Mutations in a minibinder against monooxygenase ycnE

The target was monooxygenase ycnE from Legionella, possibly a single domain of it.

Target sequence: MITVFATLTAKAGRESEVKEALLALVKPTRQESGCIEYHFYQGQDNPCEFVCFEKWESRAHLDQHRQANHLRACLAKIEIWLGKPVTMIISDKISA

Starting binder sequence: MSYEDLSDERKEDVQDSKASGLAQFSDVSLAEMREQAKDYSLDLEDVARYAFGVDSLDDLDEELKDYVYVKAYVIVYGPSI

Predicted complex (target, then binder):
């Protein structure tokens, strides 16, 4: 089981466009093989900050997700609205 | 479309995005990124369309084409969501 935390930062004034594009990823991504959890969060203190929380059955399933057309199209679409590079941490849960 | 026709703000965004992508993959030259783009499933015209509002990569000057290639590389090999 693989846990992923990804962070996106929208340019000021573009948070609504980024939010809309990210929400459109939810249904197609949850329909992918091996997707256990897929959730977006928006910062309360800074609404330009977004976090994606993901759980995948295996690294191979995560690797398939990274090649998905709906993901790549979304990243191409939102790039002009991001103020910083996307980051991610591929991790294992260390607490029960 | 030509890089010189962009607003000053957009010119800065293009250069910052290119520099960031090249820094993320410091062992990969721009020429290598352009060569590998031939094998992506990602549609480079989608990247160009979203970034600059053009329908074809051939509608961009070399500076803006370089941006598209760097960005496509980051999409394929960089962080995902």
């Amino acid at each position: 089981m693989i846990t992923v935390f990804a962070t996106l930062t929208a340019k000021a004034g573009r948070e609504s466009e980024v939010k809309e594009a990210l929400l459109a990823l939810v249904k197609p991504t949850r329909q992918e093989s091996g997707c256990i959890e897929y959730h977006f969060y928006q910062g309360q203190d800074n609404p330009c900050e977004f976090v994606c929380f993901e759980k995948w059955e295996s690294r191979a399933h995560l690797d398939q997700h990274r090649q998905a057309n709906h993901l790549r199209a979304c990243l191409a679409k939102i790039e002009i609205w991001l103020g910083k590079p996307v980051t991610m941490i591929i991790s294992d849960k260390i607490s029960a | 479309m030509s890089y010189e026709d962009l607003s000053d703000e957009r010119k800065e965004d293009v250069q910052d995005s290119k520099a960031s992508g090249l820094a993320q993959f410091s062992d990969v030259s721009l020429a290598e990124m352009r060569e590998q783009a031939k094998d992506y499933s990602l549609d480079l015209e989608d990247v160009a369309r979203y970034a600059f509002g053009v329908d074809s990569l051939d509608d961009l000057d070399e500076e803006l084409k370089d941006y598209v290639y760097v960005k496509a590389y980051v999409i394929v090999y960089g962080p995902s969501i």

Every structure and every effect on binding described here came from computation, not from experiment.

Trial 1 introduced S17N and S80D into the starting binder, and predicted affinity fell sharply. Ser17 had hydrogen-bonded to target Glu79, and Ser80 had rested against target Arg66. The variant could not be placed reliably on the target, so its contacts were unknown and neither mutation could be singled out.

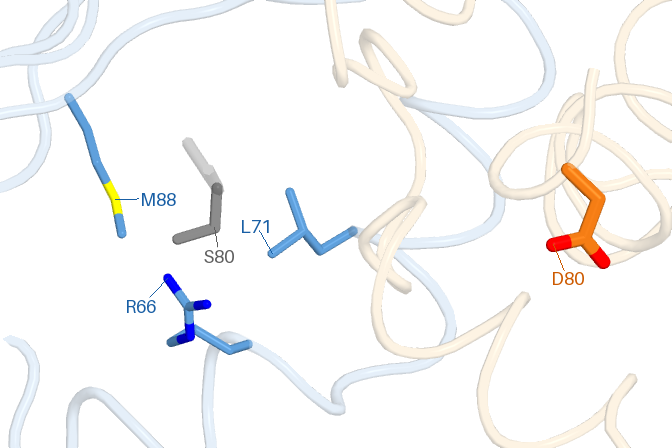
S80D overlaid on the parent's pose, with the old side chain gray, the new one orange, and target Arg66, Leu71 and Met88 blue. These views use one predicted model apiece and draw its polar contacts as dashes; the text follows the consensus of the predictions, so the two can differ.

In trial 2, I75W was predicted to be severely damaging. Ile75, in the binder's fourth helix, had nestled against target Arg72, Leu75 and Ala76. With tryptophan there was no dependable binding arrangement, suggesting that this helical surface left too little room for an indole ring.

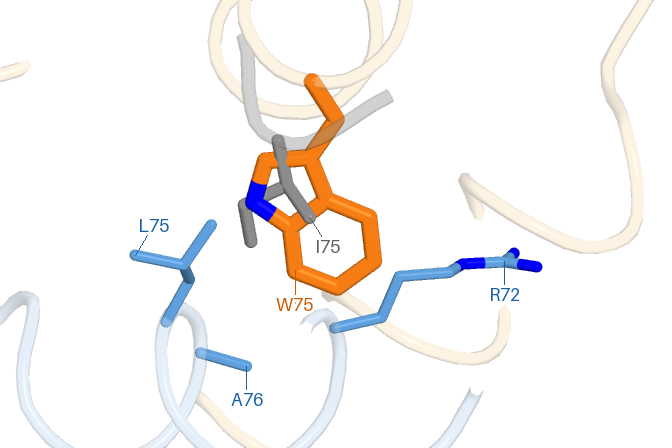
I75W beside target Arg72, Leu75 and Ala76.

Trial 3 placed G78W in the binder's C-terminal tail and was predicted to be neutral. Trp78 kept the backbone hydrogen bond to target Arg66, lay against target Pro85 and Val86, and bonded to the latter's backbone. Contacts appeared elsewhere too, but binder Ser41 and Leu42 let go of target Arg72, and binder Pro79 left target Val86. Gains and losses may have cancelled, and glycine was retained.

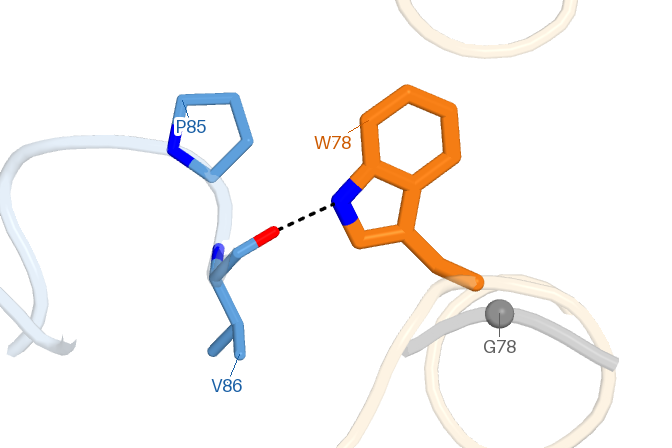
G78W with target Pro85 and Val86.

With D39G in trial 4, predicted affinity rose, and the variant became the parent. Neither aspartate nor glycine at this position, at the end of the binder's second helix, touched the target consistently, so the contacts did not explain the gain. Glycine may have eased the turn into the following loop.

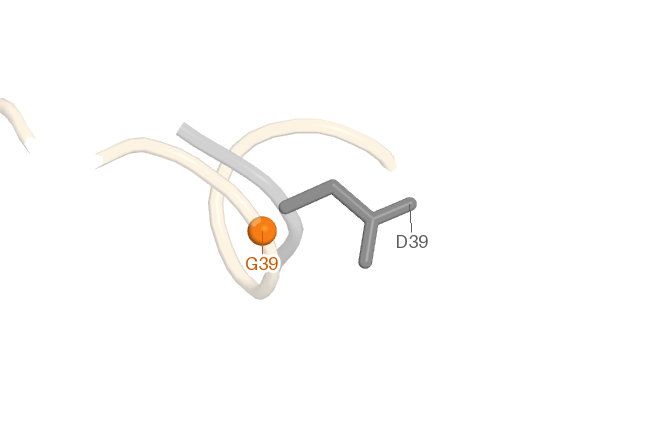
D39G, with no target residue near enough to be drawn.

Trial 5 combined L42I and Y50E, giving a much poorer predicted binder that was set aside. Binder Leu42, in a loop, had leaned on target Arg72, and binder Tyr50, in the third helix, on target Ala76 and Lys77. Their replacements only grazed those partners. Binder Lys71 also traded its salt bridge with target Glu79 for contact with target Ala76. Looser packing along this target helix was a possible cause.

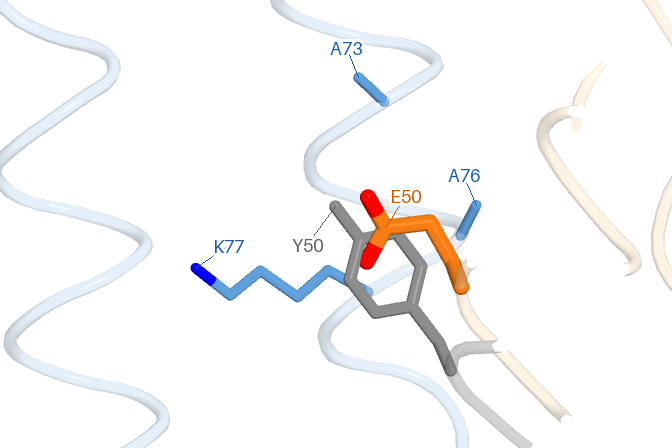
Y50E facing target Ala73, Ala76 and Lys77.

S17H and I81V, in trial 6, decreased predicted affinity and were not kept. Ile81, the binder's last residue, had occupied a target pocket lined by Ala6, Leu8, Leu25, Phe40, Leu71 and Leu75. The shorter valine touched target Cys52 but lost Leu25, Leu71, Leu75 and a backbone hydrogen bond to target Tyr38. Poorer filling probably outweighed the hydrogen bonds that binder His17 made to target Glu79 and the backbone of target Leu82, though the mutations were not separated.

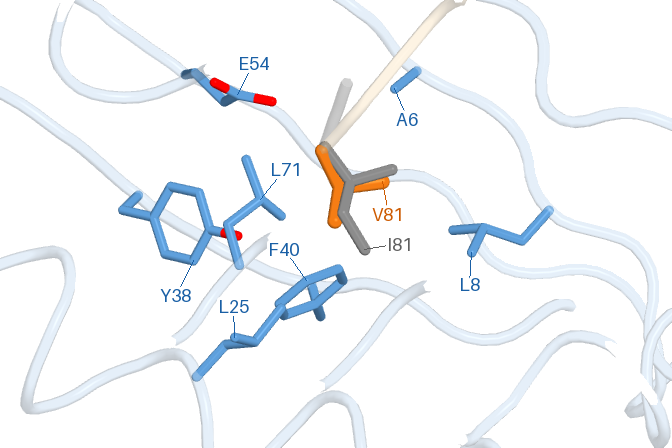
I81V among target Ala6, Leu8, Leu25, Tyr38, Phe40, Glu54 and Leu71.

Trial 7 paired D13Y with K71H and was predicted to be deleterious, leaving the parent unchanged. Binder Asp13 and Lys71 had formed salt bridges with target Lys11 and Glu79, respectively. Tyr13 instead lay against target Ile80, while His71 stayed beside target Glu79 and bonded to the backbone of target Leu75. Both charge pairs were gone, but the cost could not be assigned to either.

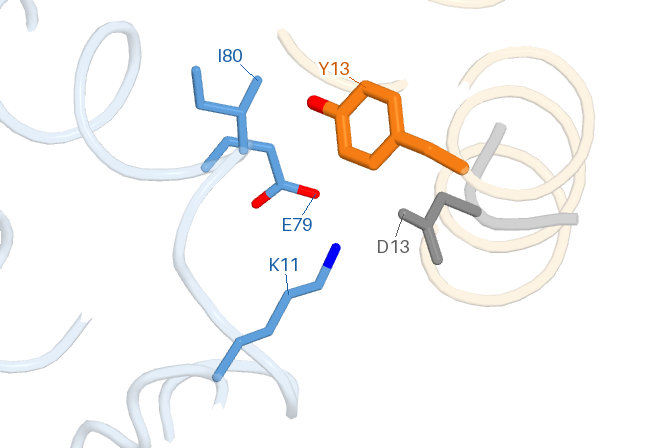
D13Y near target Lys11, Glu79 and Ile80.

Trial 8 tested Y50E alone, and predicted affinity fell steeply. Glutamate kept the tyrosine's contact with target Lys77 but lost target Ala76. In this parent, covering that small nonpolar side chain seemed to matter more than placing an acid near a lysine, and tyrosine stayed. Y50E could therefore have accounted for the loss in trial 5.

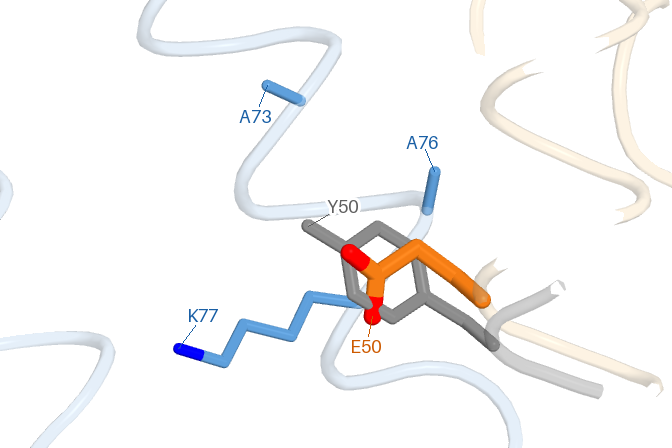
Y50E alongside target Ala73, Ala76 and Lys77.

The S20V and I81Y mutations of trial 9 were predicted to be highly damaging and were dropped. Binder Ser20 had only brushed target Pro85, whereas Ile81 had filled the nonpolar pocket. No trustworthy model of the complex emerged. Tyrosine may have been too large or polar for the pocket, although a contribution from Val20 could not be excluded.

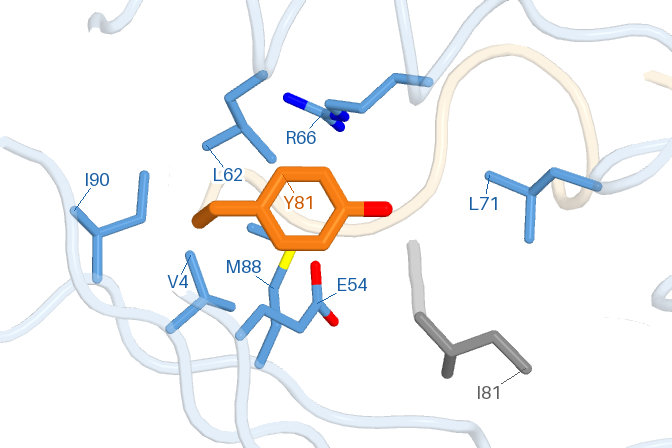
I81Y overlaid on the parent's pose, with target Val4, Glu54, Leu62, Arg66, Leu71, Met88 and Ile90.

In trial 10, D16E with P79Y produced a far poorer predicted binder, and the parent stood. Binder Asp16 had no steady partner, but Pro79 had lain along target Val86, Thr87 and Met88. The variant's position on the target was uncertain. Losing proline's compact, rigid ring may have unsettled the tail, but that change was not tested alone.

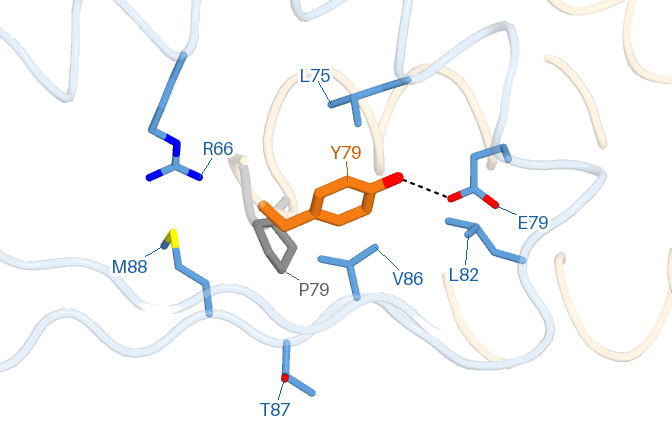
P79Y with target Arg66, Leu75, Glu79, Leu82, Val86, Thr87 and Met88.

Trial 11 brought in Y40M and K71I; predicted affinity increased, and both were carried forward. Binder position 40 made no lasting target contact before or after. Ile71 still pressed against target Glu79, without the lysine's salt bridge. In the binder's first helix, Arg10 and Asp13 gained contact with target Ile80, and Asp16 paired with target Lys11, while in the fourth, Val76 left target Arg72. Closer engagement of the first helix may have helped, but neither mutation could take sole credit.

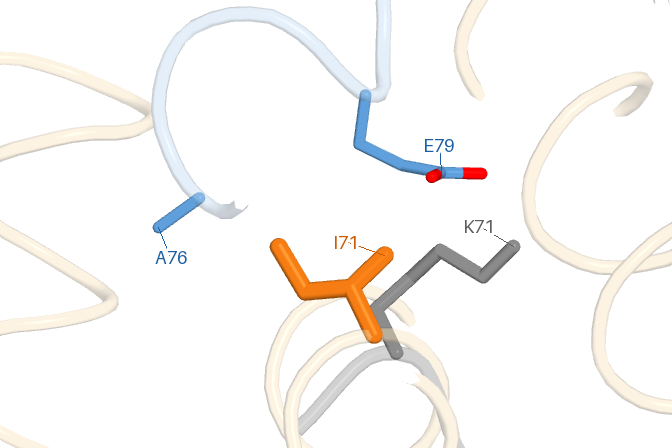
K71I next to target Ala76 and Glu79.

G78Q, in trial 12, was predicted to be strongly deleterious and was discarded. Gln78 preserved the backbone bond to target Arg66 and touched target Val86, which binder Pro79 no longer reached. The larger tryptophan had caused the same loss yet been tolerated in an earlier parent, so bulk alone was an unlikely explanation. Glutamine perhaps offered too little in compensation.

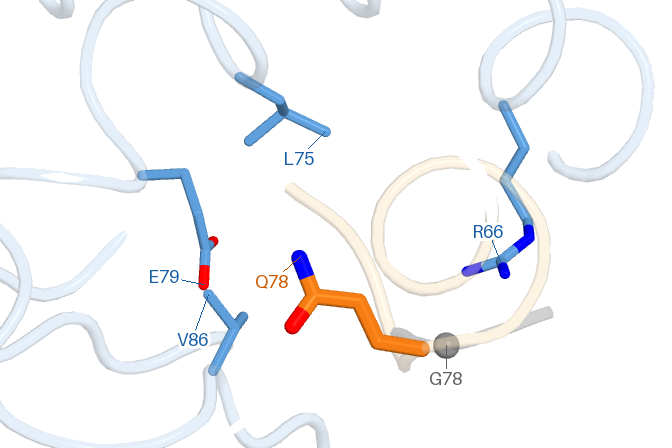
G78Q near target Arg66, Leu75, Glu79 and Val86.

Trial 13 applied Y50E to the parent that now held Met40 and Ile71. It was predicted to be advantageous and was adopted. Here Tyr50 had touched target Ala73 and Ala76, and glutamate kept both while adding target Lys77. Unlike in trial 8, it reached the lysine without surrendering Ala76, which may explain the reversal. The opposite charges could have helped, although no salt bridge was seen.

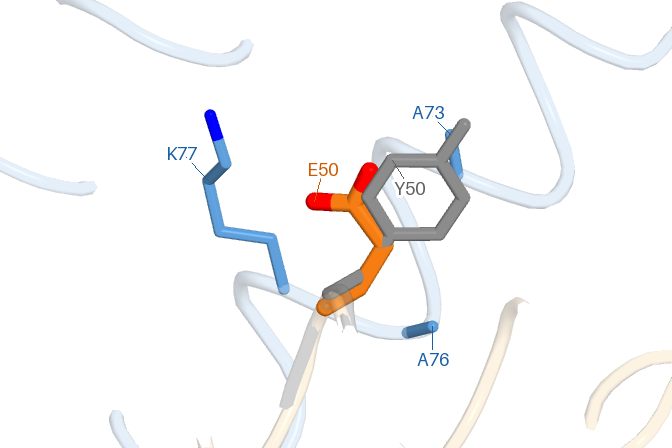
Y50E with target Ala73, Ala76 and Lys77.

For Y77Q in trial 14, predicted affinity was essentially unchanged, and tyrosine remained. Both side chains, at the end of the binder's fourth helix, made only glancing contact with target Arg66, consistent with a position that contributed little to the interface.

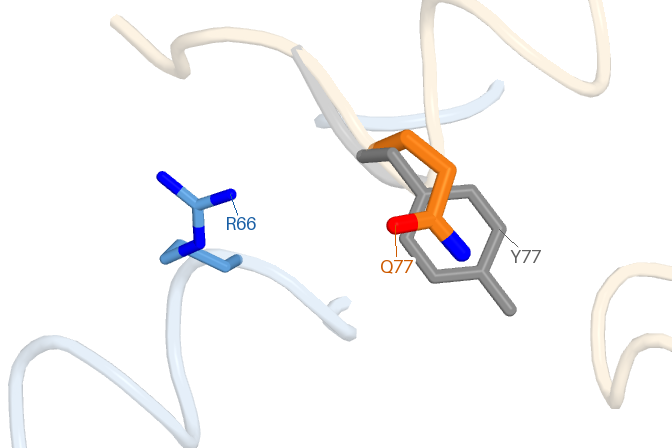
Y77Q beside target Arg66.

Trial 15 made the single mutation I81A, and predicted affinity decreased greatly. Alanine kept the backbone hydrogen bonds to target Tyr38 and His65 but packed against only Phe40 and Cys52 in the target pocket. Binder Ser80 also slipped off target Arg66. This isolated change suggested that the backbone bonds were not enough without a side chain to fill the cavity. Isoleucine was retained.

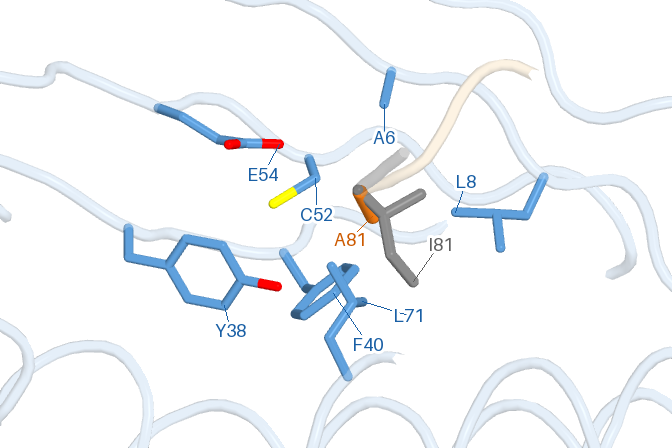
I81A among target Ala6, Leu8, Tyr38, Phe40, Cys52, Glu54 and Leu71.

In trial 16, S41Q and S80F were predicted to be tolerated, with no gain to carry forward. Gln41 bonded to target Arg72 through its backbone, replacing the serine's hydrogen bond. Phe80 extended beyond target Arg66 to Leu62, His65, Leu71 and Met88. That broader nonpolar contact either added little or was offset by the change at binder position 41.

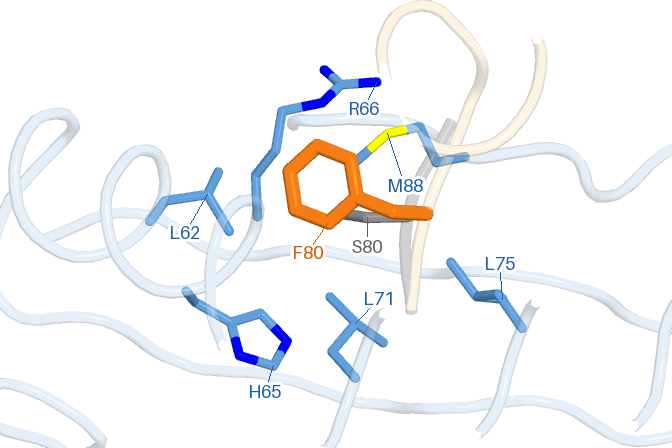
S80F with target Leu62, His65, Arg66, Leu71, Leu75 and Met88.

Trial 17 joined R10Q to L42I and yielded a better predicted binder, which became the parent. Gln10 lost the arginine's faint contact with target Ile80. Ile42 sat against target Arg72 as leucine had, and binder Ser41 gained a backbone hydrogen bond to the same arginine. The beta-branched isoleucine may have steadied the loop, or removing a positive charge may have suited the region around target Lys11; the trial could not distinguish these.

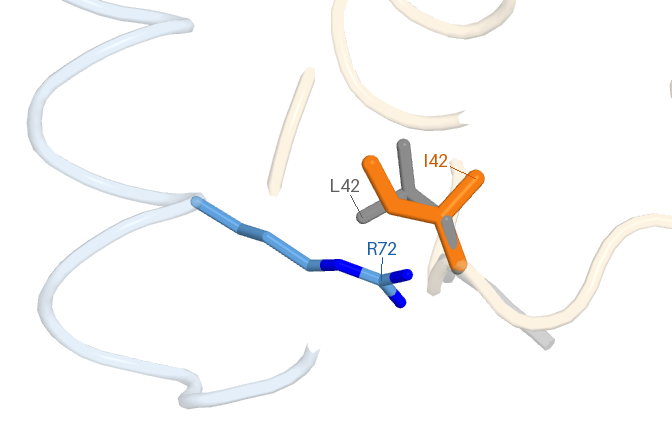
L42I beside target Arg72.

That variant was the best overall, carrying R10Q, D39G, Y40M, L42I, Y50E and K71I. It was a far better predicted binder than the starting design, with a confidently modelled interface.

Final binder sequence: MSYEDLSDEQKEDVQDSKASGLAQFSDVSLAEMREQAKGMSIDLEDVAREAFGVDSLDDLDEELKDYVYVIAYVIVYGPSI

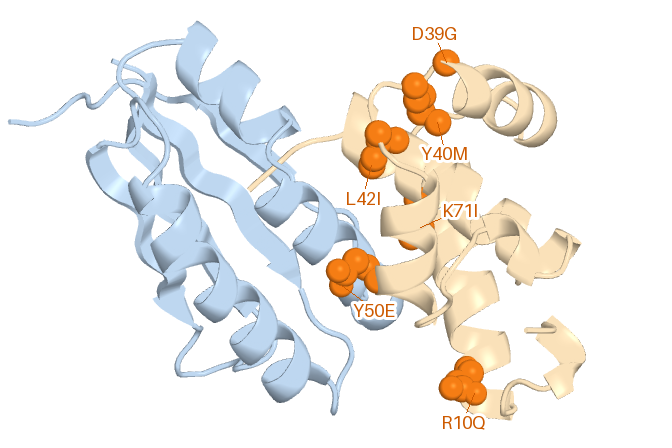
The final complex, with the target pale blue, the binder pale orange and side chains that differ from the start as orange spheres.

The predictions favored a binder whose terminal Ile81 filled the target's nonpolar pocket while its backbone bonded to target Tyr38 and His65. The preferred tail also kept Gly78 and Pro79, and a medium-sized aliphatic residue, Ile75, lay against target Arg72, Leu75 and Ala76. Around this core, the best design placed Ser41 and Ile42 at target Arg72, Ile71 at target Glu79, and the acidic Asp13 and Asp16 at target Lys11. Binder position 50 appeared to need contact with target Ala76, and glutamate was beneficial there only once Y40M and K71I were present. Away from the interface, glycine was preferred to aspartate at binder position 39.

The predictions disfavored alanine at binder position 81, tryptophan at 75 and glutamine at 78. Valine or tyrosine at 81, tyrosine at 79 and aspartate at 80 were also suspect, though each was tested only in a pair. Added aromatic contact at 78 or 80 brought no net predicted gain.